Mutating a minibinder against an Alicyclobacillus glutaredoxin family protein

Target sequence: MSSNPRVVVYSSPTCSDCNAGKKFLTEHNIDYVDHDVSQQSEADALKKLTGKSIVPTFVINDKILYGFAASREEIEGLLLKSRS

Starting binder sequence: MSEKETFYVDLKDKKDIEELIDEILDEDSNLIISIARKNENGKYEIIFLNGFSKKTKRKIKRIIKRFEKKKLR

Modelled complex:
């Protein structure tokens, strides 16, 4: 009963949507792992994982979601829905 | 100093945005793309975080126009 979703974010520091997404996670006290794709090894890993170098990319409970603003409602459903 | 390019796309469905991005990355798989929403009822903003050629830019514009036309029908 105490399992939390696993959240991984692939982001770039120059990406405003990425920063908004990370701020959202922090404001809701959601732990996440950040991968900075400005580092080539992280960009390569993202390409290998999804085939697409899109930032931000959220991986939540094995679901891959592209863009924070574009996916906000689904992200909220995955991360905030289990609060009952 | 920055070589970021921004395109505004009049598509409302995120699946359509994802399909558009797939076609763009088929043209150049080394592009790093950010997707943002300008406002709650506004256009999607597609930002390319790395540079690309004029030829690639023309192809991207064609792809965007094709997707927008399909949604206006």

Every structure and binding outcome here comes from computation, not experiment.

Is binding tighter or looser after Ile35→Tyr in the binder?

Prediction: Tighter. On the binder's second strand, isoleucine rests against the target's Ile54. Tyrosine keeps that contact and adds a hydrogen bond to the backbone of target Tyr66, plausibly benefiting from a long ring with a polar tip. This becomes the working design.

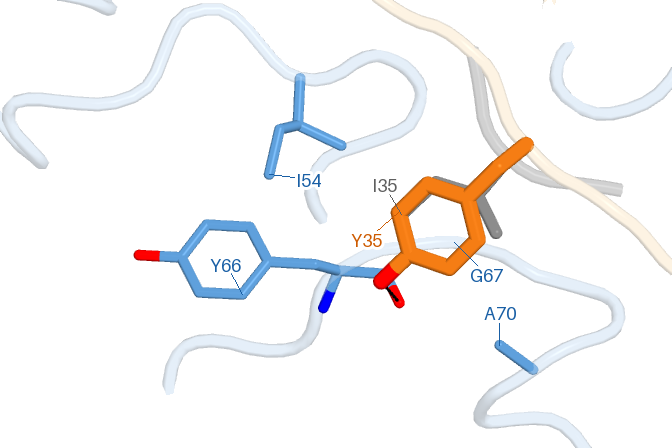
Ile35→Tyr, with the old side chain in gray, the new in orange, and target Ile54, Tyr66, Gly67 and Ala70 in blue. Dashes in these pictures mark polar contacts in a single prediction; some don't hold up in repeat predictions, and the text doesn't count them.

Is the effect of Leu25→Asn + Tyr35→Leu + Arg37→Tyr on affinity positive, negative, or null?

Prediction: Strongly negative. Leu25, in the first helix, had packed against target Lys52 and Ile54, while the loop residue Arg37 only grazed target Ala69. The mutant has no reliable modelled pose. Losing both Leu25's nonpolar surface and Tyr35's hydrogen bond could be responsible, but the step cannot separate the causes.

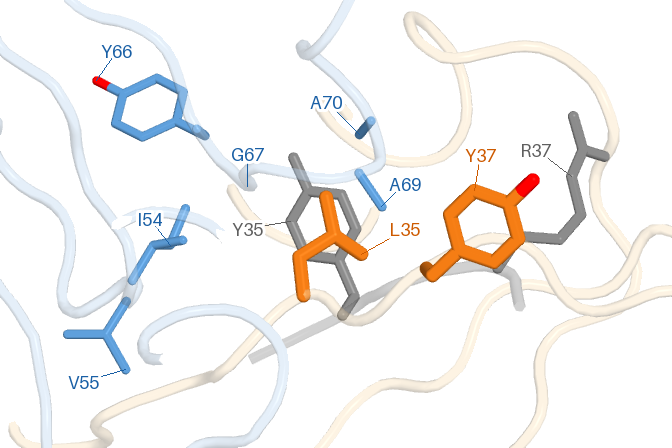
Tyr35→Leu and Arg37→Tyr near target Ile54, Val55, Tyr66 and Ala69.

What does Ser34→Leu + Tyr35→Trp do to target engagement?

Prediction: Probably much weaker engagement. Ser34 had touched target Val55 and hydrogen-bonded to its backbone. Both replacements are bulkier and lack a hydroxyl, which may suit this strand poorly, though with no convincing pose that remains a guess.

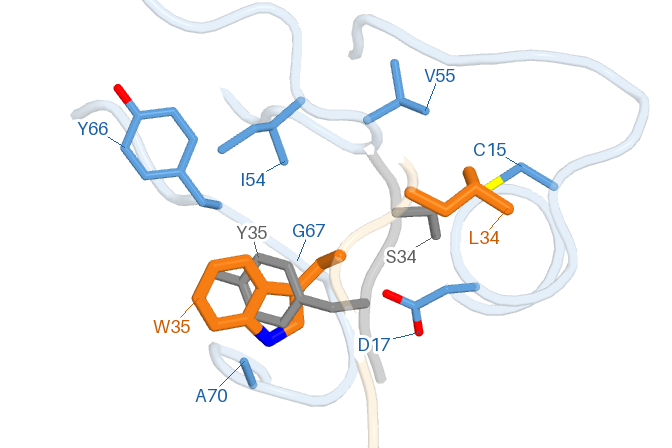
Ser34→Leu and Tyr35→Trp near target Cys15, Ile54, Val55 and Tyr66.

Tighter or looser binding after Ile33→Val?

Prediction: Neither, really. This strand position hydrogen-bonds to target Ser53 and Val55, backbone to backbone, so a shorter side chain can keep the pairing. Valine also touches target Ile54, without evident benefit. The working design retains isoleucine.

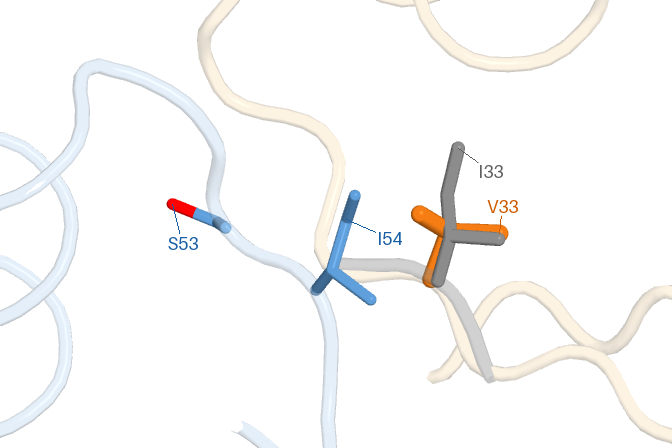
Ile33→Val beside target Ser53 and Ile54.

Does Ile21→Arg + Tyr35→Asp + Leu49→Glu have a positive, negative, or null effect on affinity?

Prediction: Negative. In the first helix, Arg21 still meets target Ile54. Glu49 hydrogen-bonds to target Ser12 and Thr14, which the loop's leucine only brushed. Asp35 gains a backbone bond to target Val55, but gives up tyrosine's contacts and lies near the target's like-charged Asp17. That repulsion, with lost bonds from binder Ser29 and Ser34, may outweigh the gains.

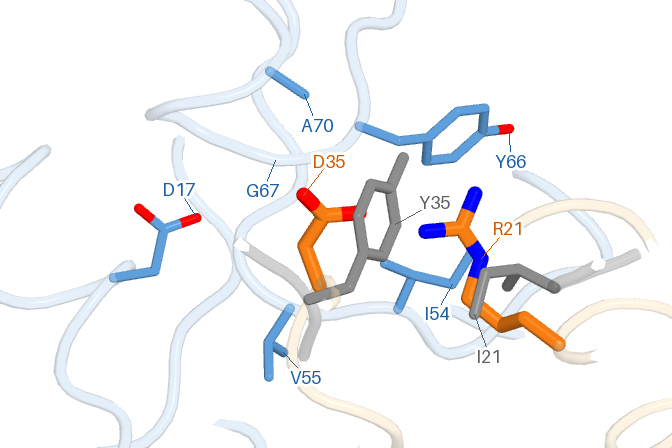
Ile21→Arg and Tyr35→Asp near target Asp17, Ile54, Val55 and Tyr66.

What is the consequence of Leu20→Ala for target engagement?

Prediction: Probably no change. Neither side chain makes lasting contact with the target from this spot in the first helix, so the interface seems not to need the bulk. The mutation is left behind.

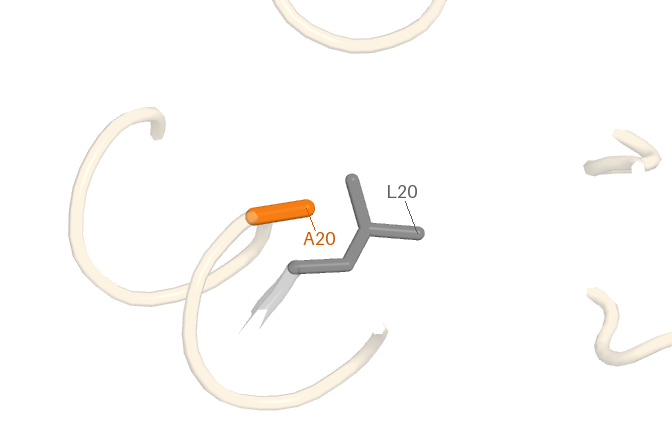
Leu20→Ala, with no target residue close enough to draw.

Is binding tighter or looser with Ser29→Pro + Ile33→Val + Lys57→Arg?

Prediction: About the same. Proline gives up the loop serine's hydrogen bond to target Lys47, suggesting that this bond is dispensable here. Val33 preserves the strand pairing, and position 57, in the second helix, stays off the interface. None of these is kept.

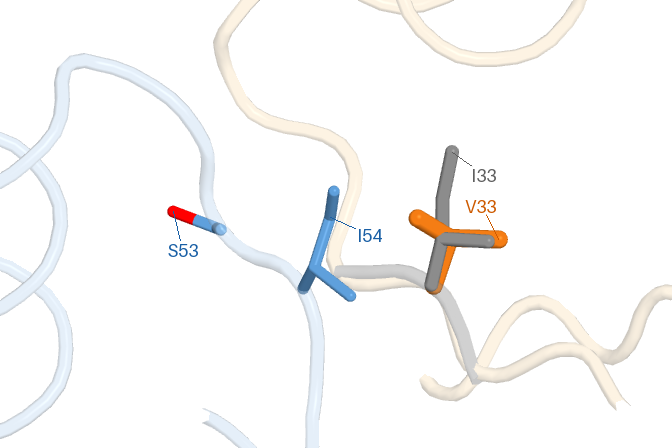
Ile33→Val next to target Ser53 and Ile54.

Is the effect of Leu31→Ala on affinity positive, negative, or null?

Prediction: Null. Leucine and alanine alike only skim target Ser53 from this loop, so little packing appears to be at stake. Binder Leu49 settles against target Val55, but the working design stands.

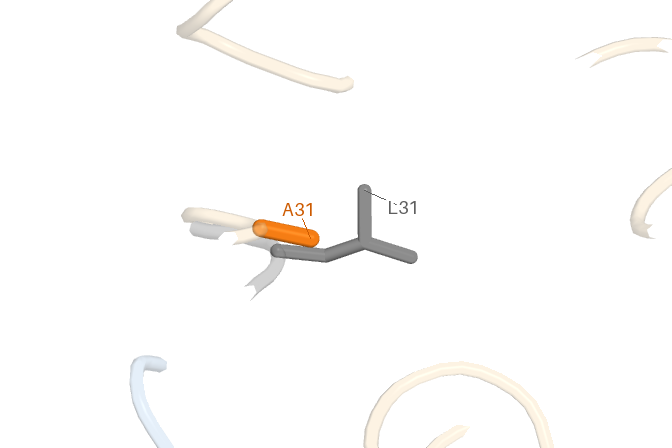
Leu31→Ala, with no target residue within drawing range.

How does target engagement respond to Ile33→Val + Lys65→Arg?

Prediction: Probably no change. Val33 again holds the backbone bonds and touches target Ile54. Position 65, in the second helix, keeps its positive charge and forms no stable contact with the target. The pair is set aside.

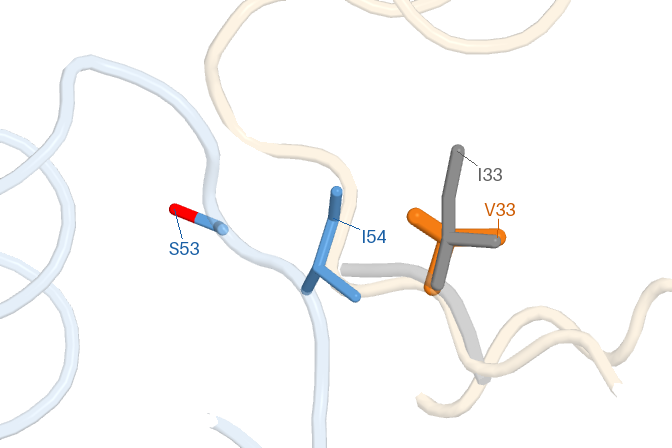
Ile33→Val alongside target Ser53 and Ile54.

Tighter or looser binding after Ile33→Val + Tyr44→Trp + Glu68→Gln?

Prediction: Tighter. Val33 behaves as before, and neither position 44, on the third strand, nor 68, in the second helix, engages the target. Binder Leu49 packs against target Val55, but it also did so in neutral steps. Since valine alone made no difference, the other mutations probably contribute, though the contacts do not show how. All three enter the working design.

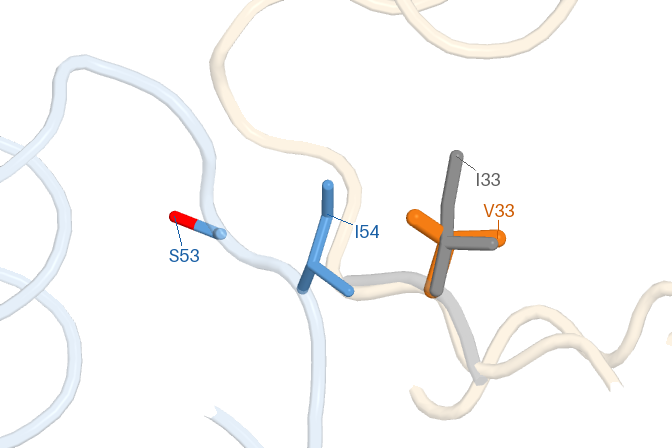
Ile33→Val with target Ser53 and Ile54.

Is Glu27→Lys positive, negative, or null for affinity?

Prediction: Strongly negative. This charge reversal in the first helix involves no steady target contact, yet the interface shifts. Binder Lys14 loses a hydrogen bond to target Ser71 and binder Ser34 lets go of target Val55, while binder Tyr35 gains contacts with target Val55, Tyr66 and Gly67. The effect appears to be indirect.

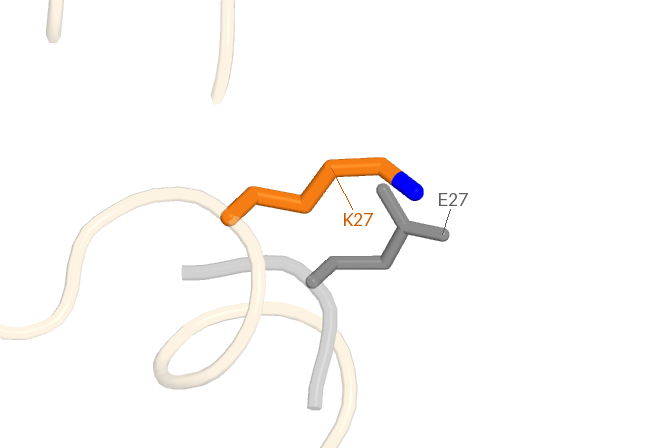
Glu27→Lys, with no target residue near enough to show.

What does Met1→Gly mean for target engagement?

Prediction: Probably stronger engagement. The binder's first residue has no persistent contact with the target as either methionine or glycine, so the contacts leave this gain unexplained. Gly1 is carried forward.

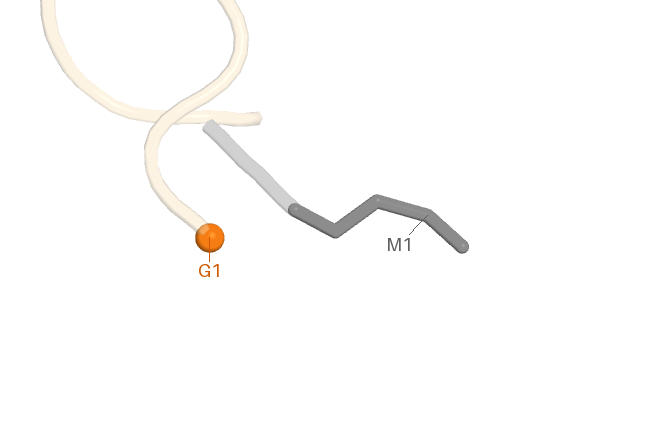
Met1→Gly, with the old binder laid onto the new pose and no target residue close enough to draw.

Is binding tighter or looser after Asn30→Asp + Leu49→Tyr?

Prediction: Tighter. Both sit in loops. Asparagine's hydrogen bond to target Lys47 becomes a salt bridge, a pairing of opposite charges. Tyrosine keeps leucine's contact with target Val55 and extends to target Cys15. Either change could account for the gain, which comes despite binder Ser34 losing its hydrogen bond. Both join the working design.

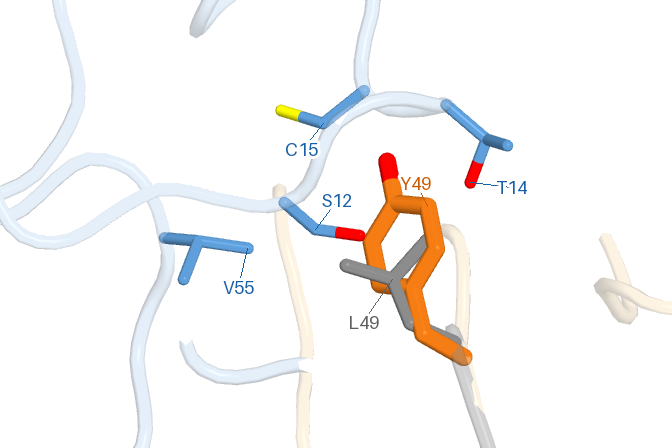
Leu49→Tyr among target Ser12, Thr14, Cys15 and Val55.

Is the effect of Asp28→Glu + Arg73→Gln on affinity positive, negative, or null?

Prediction: Strongly negative. Neither loop position holds the target, before or after. Elsewhere, binder Lys14 leaves target Ala70 and Ser71, and binder Ile21 leaves target Ile54, while binder Tyr35 picks up contacts. Loosening the first helix may be the cost, but why these mutations would do so is unclear.

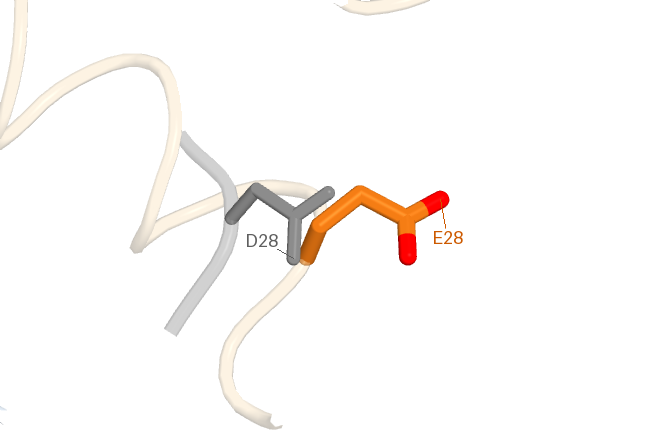
Asp28→Glu, with no target residue close enough to appear.

What follows for target engagement from Arg37→Phe + Lys38→Asn?

Prediction: Probably no change. These loop residues lack lasting target contacts in either form, which may be why removing two positive charges matters little. The working design stays as it is.

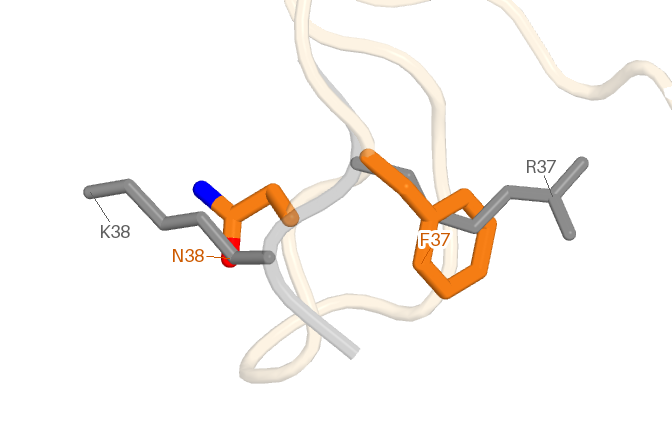
Arg37→Phe and Lys38→Asn, with no target residue in drawing range.

Tighter or looser binding after Ser34→Gly?

Prediction: Much looser. Serine packed against target Val55, whereas glycine hardly reaches it, and its flexibility may unsettle the strand. Binder Lys14 and Ile21 lose their contacts, and binder Asp30 comes near the target's like-charged Asp44.

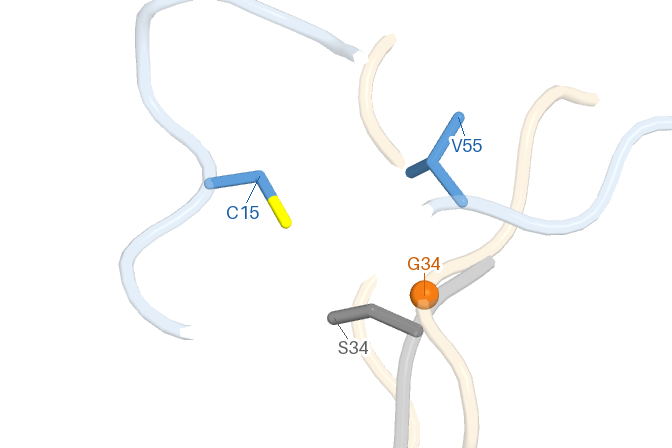
Ser34→Gly near target Cys15 and Val55.

Does Leu25→Trp have a positive, negative, or null effect on affinity?

Prediction: Negative. Leucine lay against target Lys52, and tryptophan spreads onto target Ser53 and Ile54 as well. However, binder Lys14 and Ile21 lose their hold, and binder Asp30 again approaches target Asp44. The large ring may push the first helix out of place.

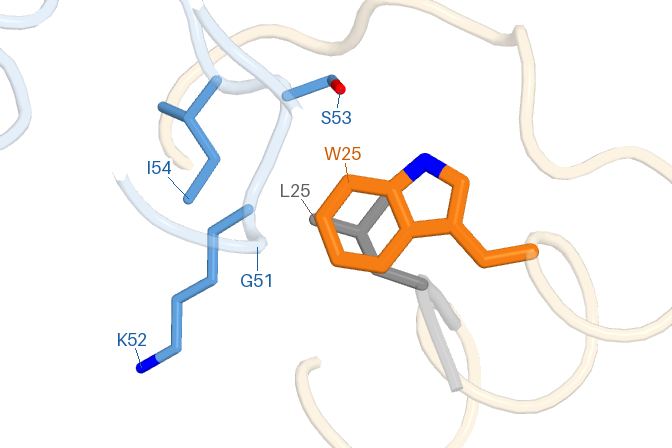
Leu25→Trp beside target Gly51, Lys52, Ser53 and Ile54.

The best design overall carries Met1→Gly + Asn30→Asp + Ile33→Val + Ile35→Tyr + Tyr44→Trp + Leu49→Tyr + Glu68→Gln. It is predicted to bind far better than the start, through a confidently modelled interface.

Its sequence: GSEKETFYVDLKDKKDIEELIDEILDEDSDLIVSYARKNENGKWEIIFYNGFSKKTKRKIKRIIKRFQKKKLR

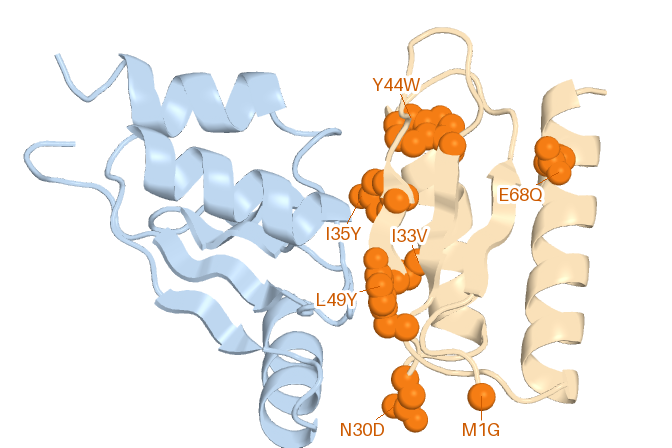
The final complex, with the target pale blue, the binder pale orange, and side chains that differ from the start as orange spheres.

What does this target want from a binder?

The predictions favor a strand whose backbone pairs with target Ser53 and Val55, with valine or isoleucine at binder position 33, serine at 34 and tyrosine at 35. Tyr35 still packs against target Ile54 in the final model, although its early hydrogen bond is no longer seen. Nonpolar binder residues Ile21, Leu25 and Ile32 cover target Ile54, Lys52 and Val55, respectively. Binder Tyr49, adopted together with Asp30, spans target Cys15 and Val55. Around this core, binder Asp22 and Asp30 offer negative charges to target Lys52 and Lys47, and binder Lys14 reaches target Ala70 and Ser71.

The predictions disfavor glycine at binder position 34, tryptophan at 25 and lysine at 27. Replacing Tyr35, including with an acid near target Asp17, also fares poorly, as does Asp28→Glu + Arg73→Gln, though these are tested only in combinations. Extra contacts in one place repeatedly fail to improve predicted binding when the first helix loses contact elsewhere.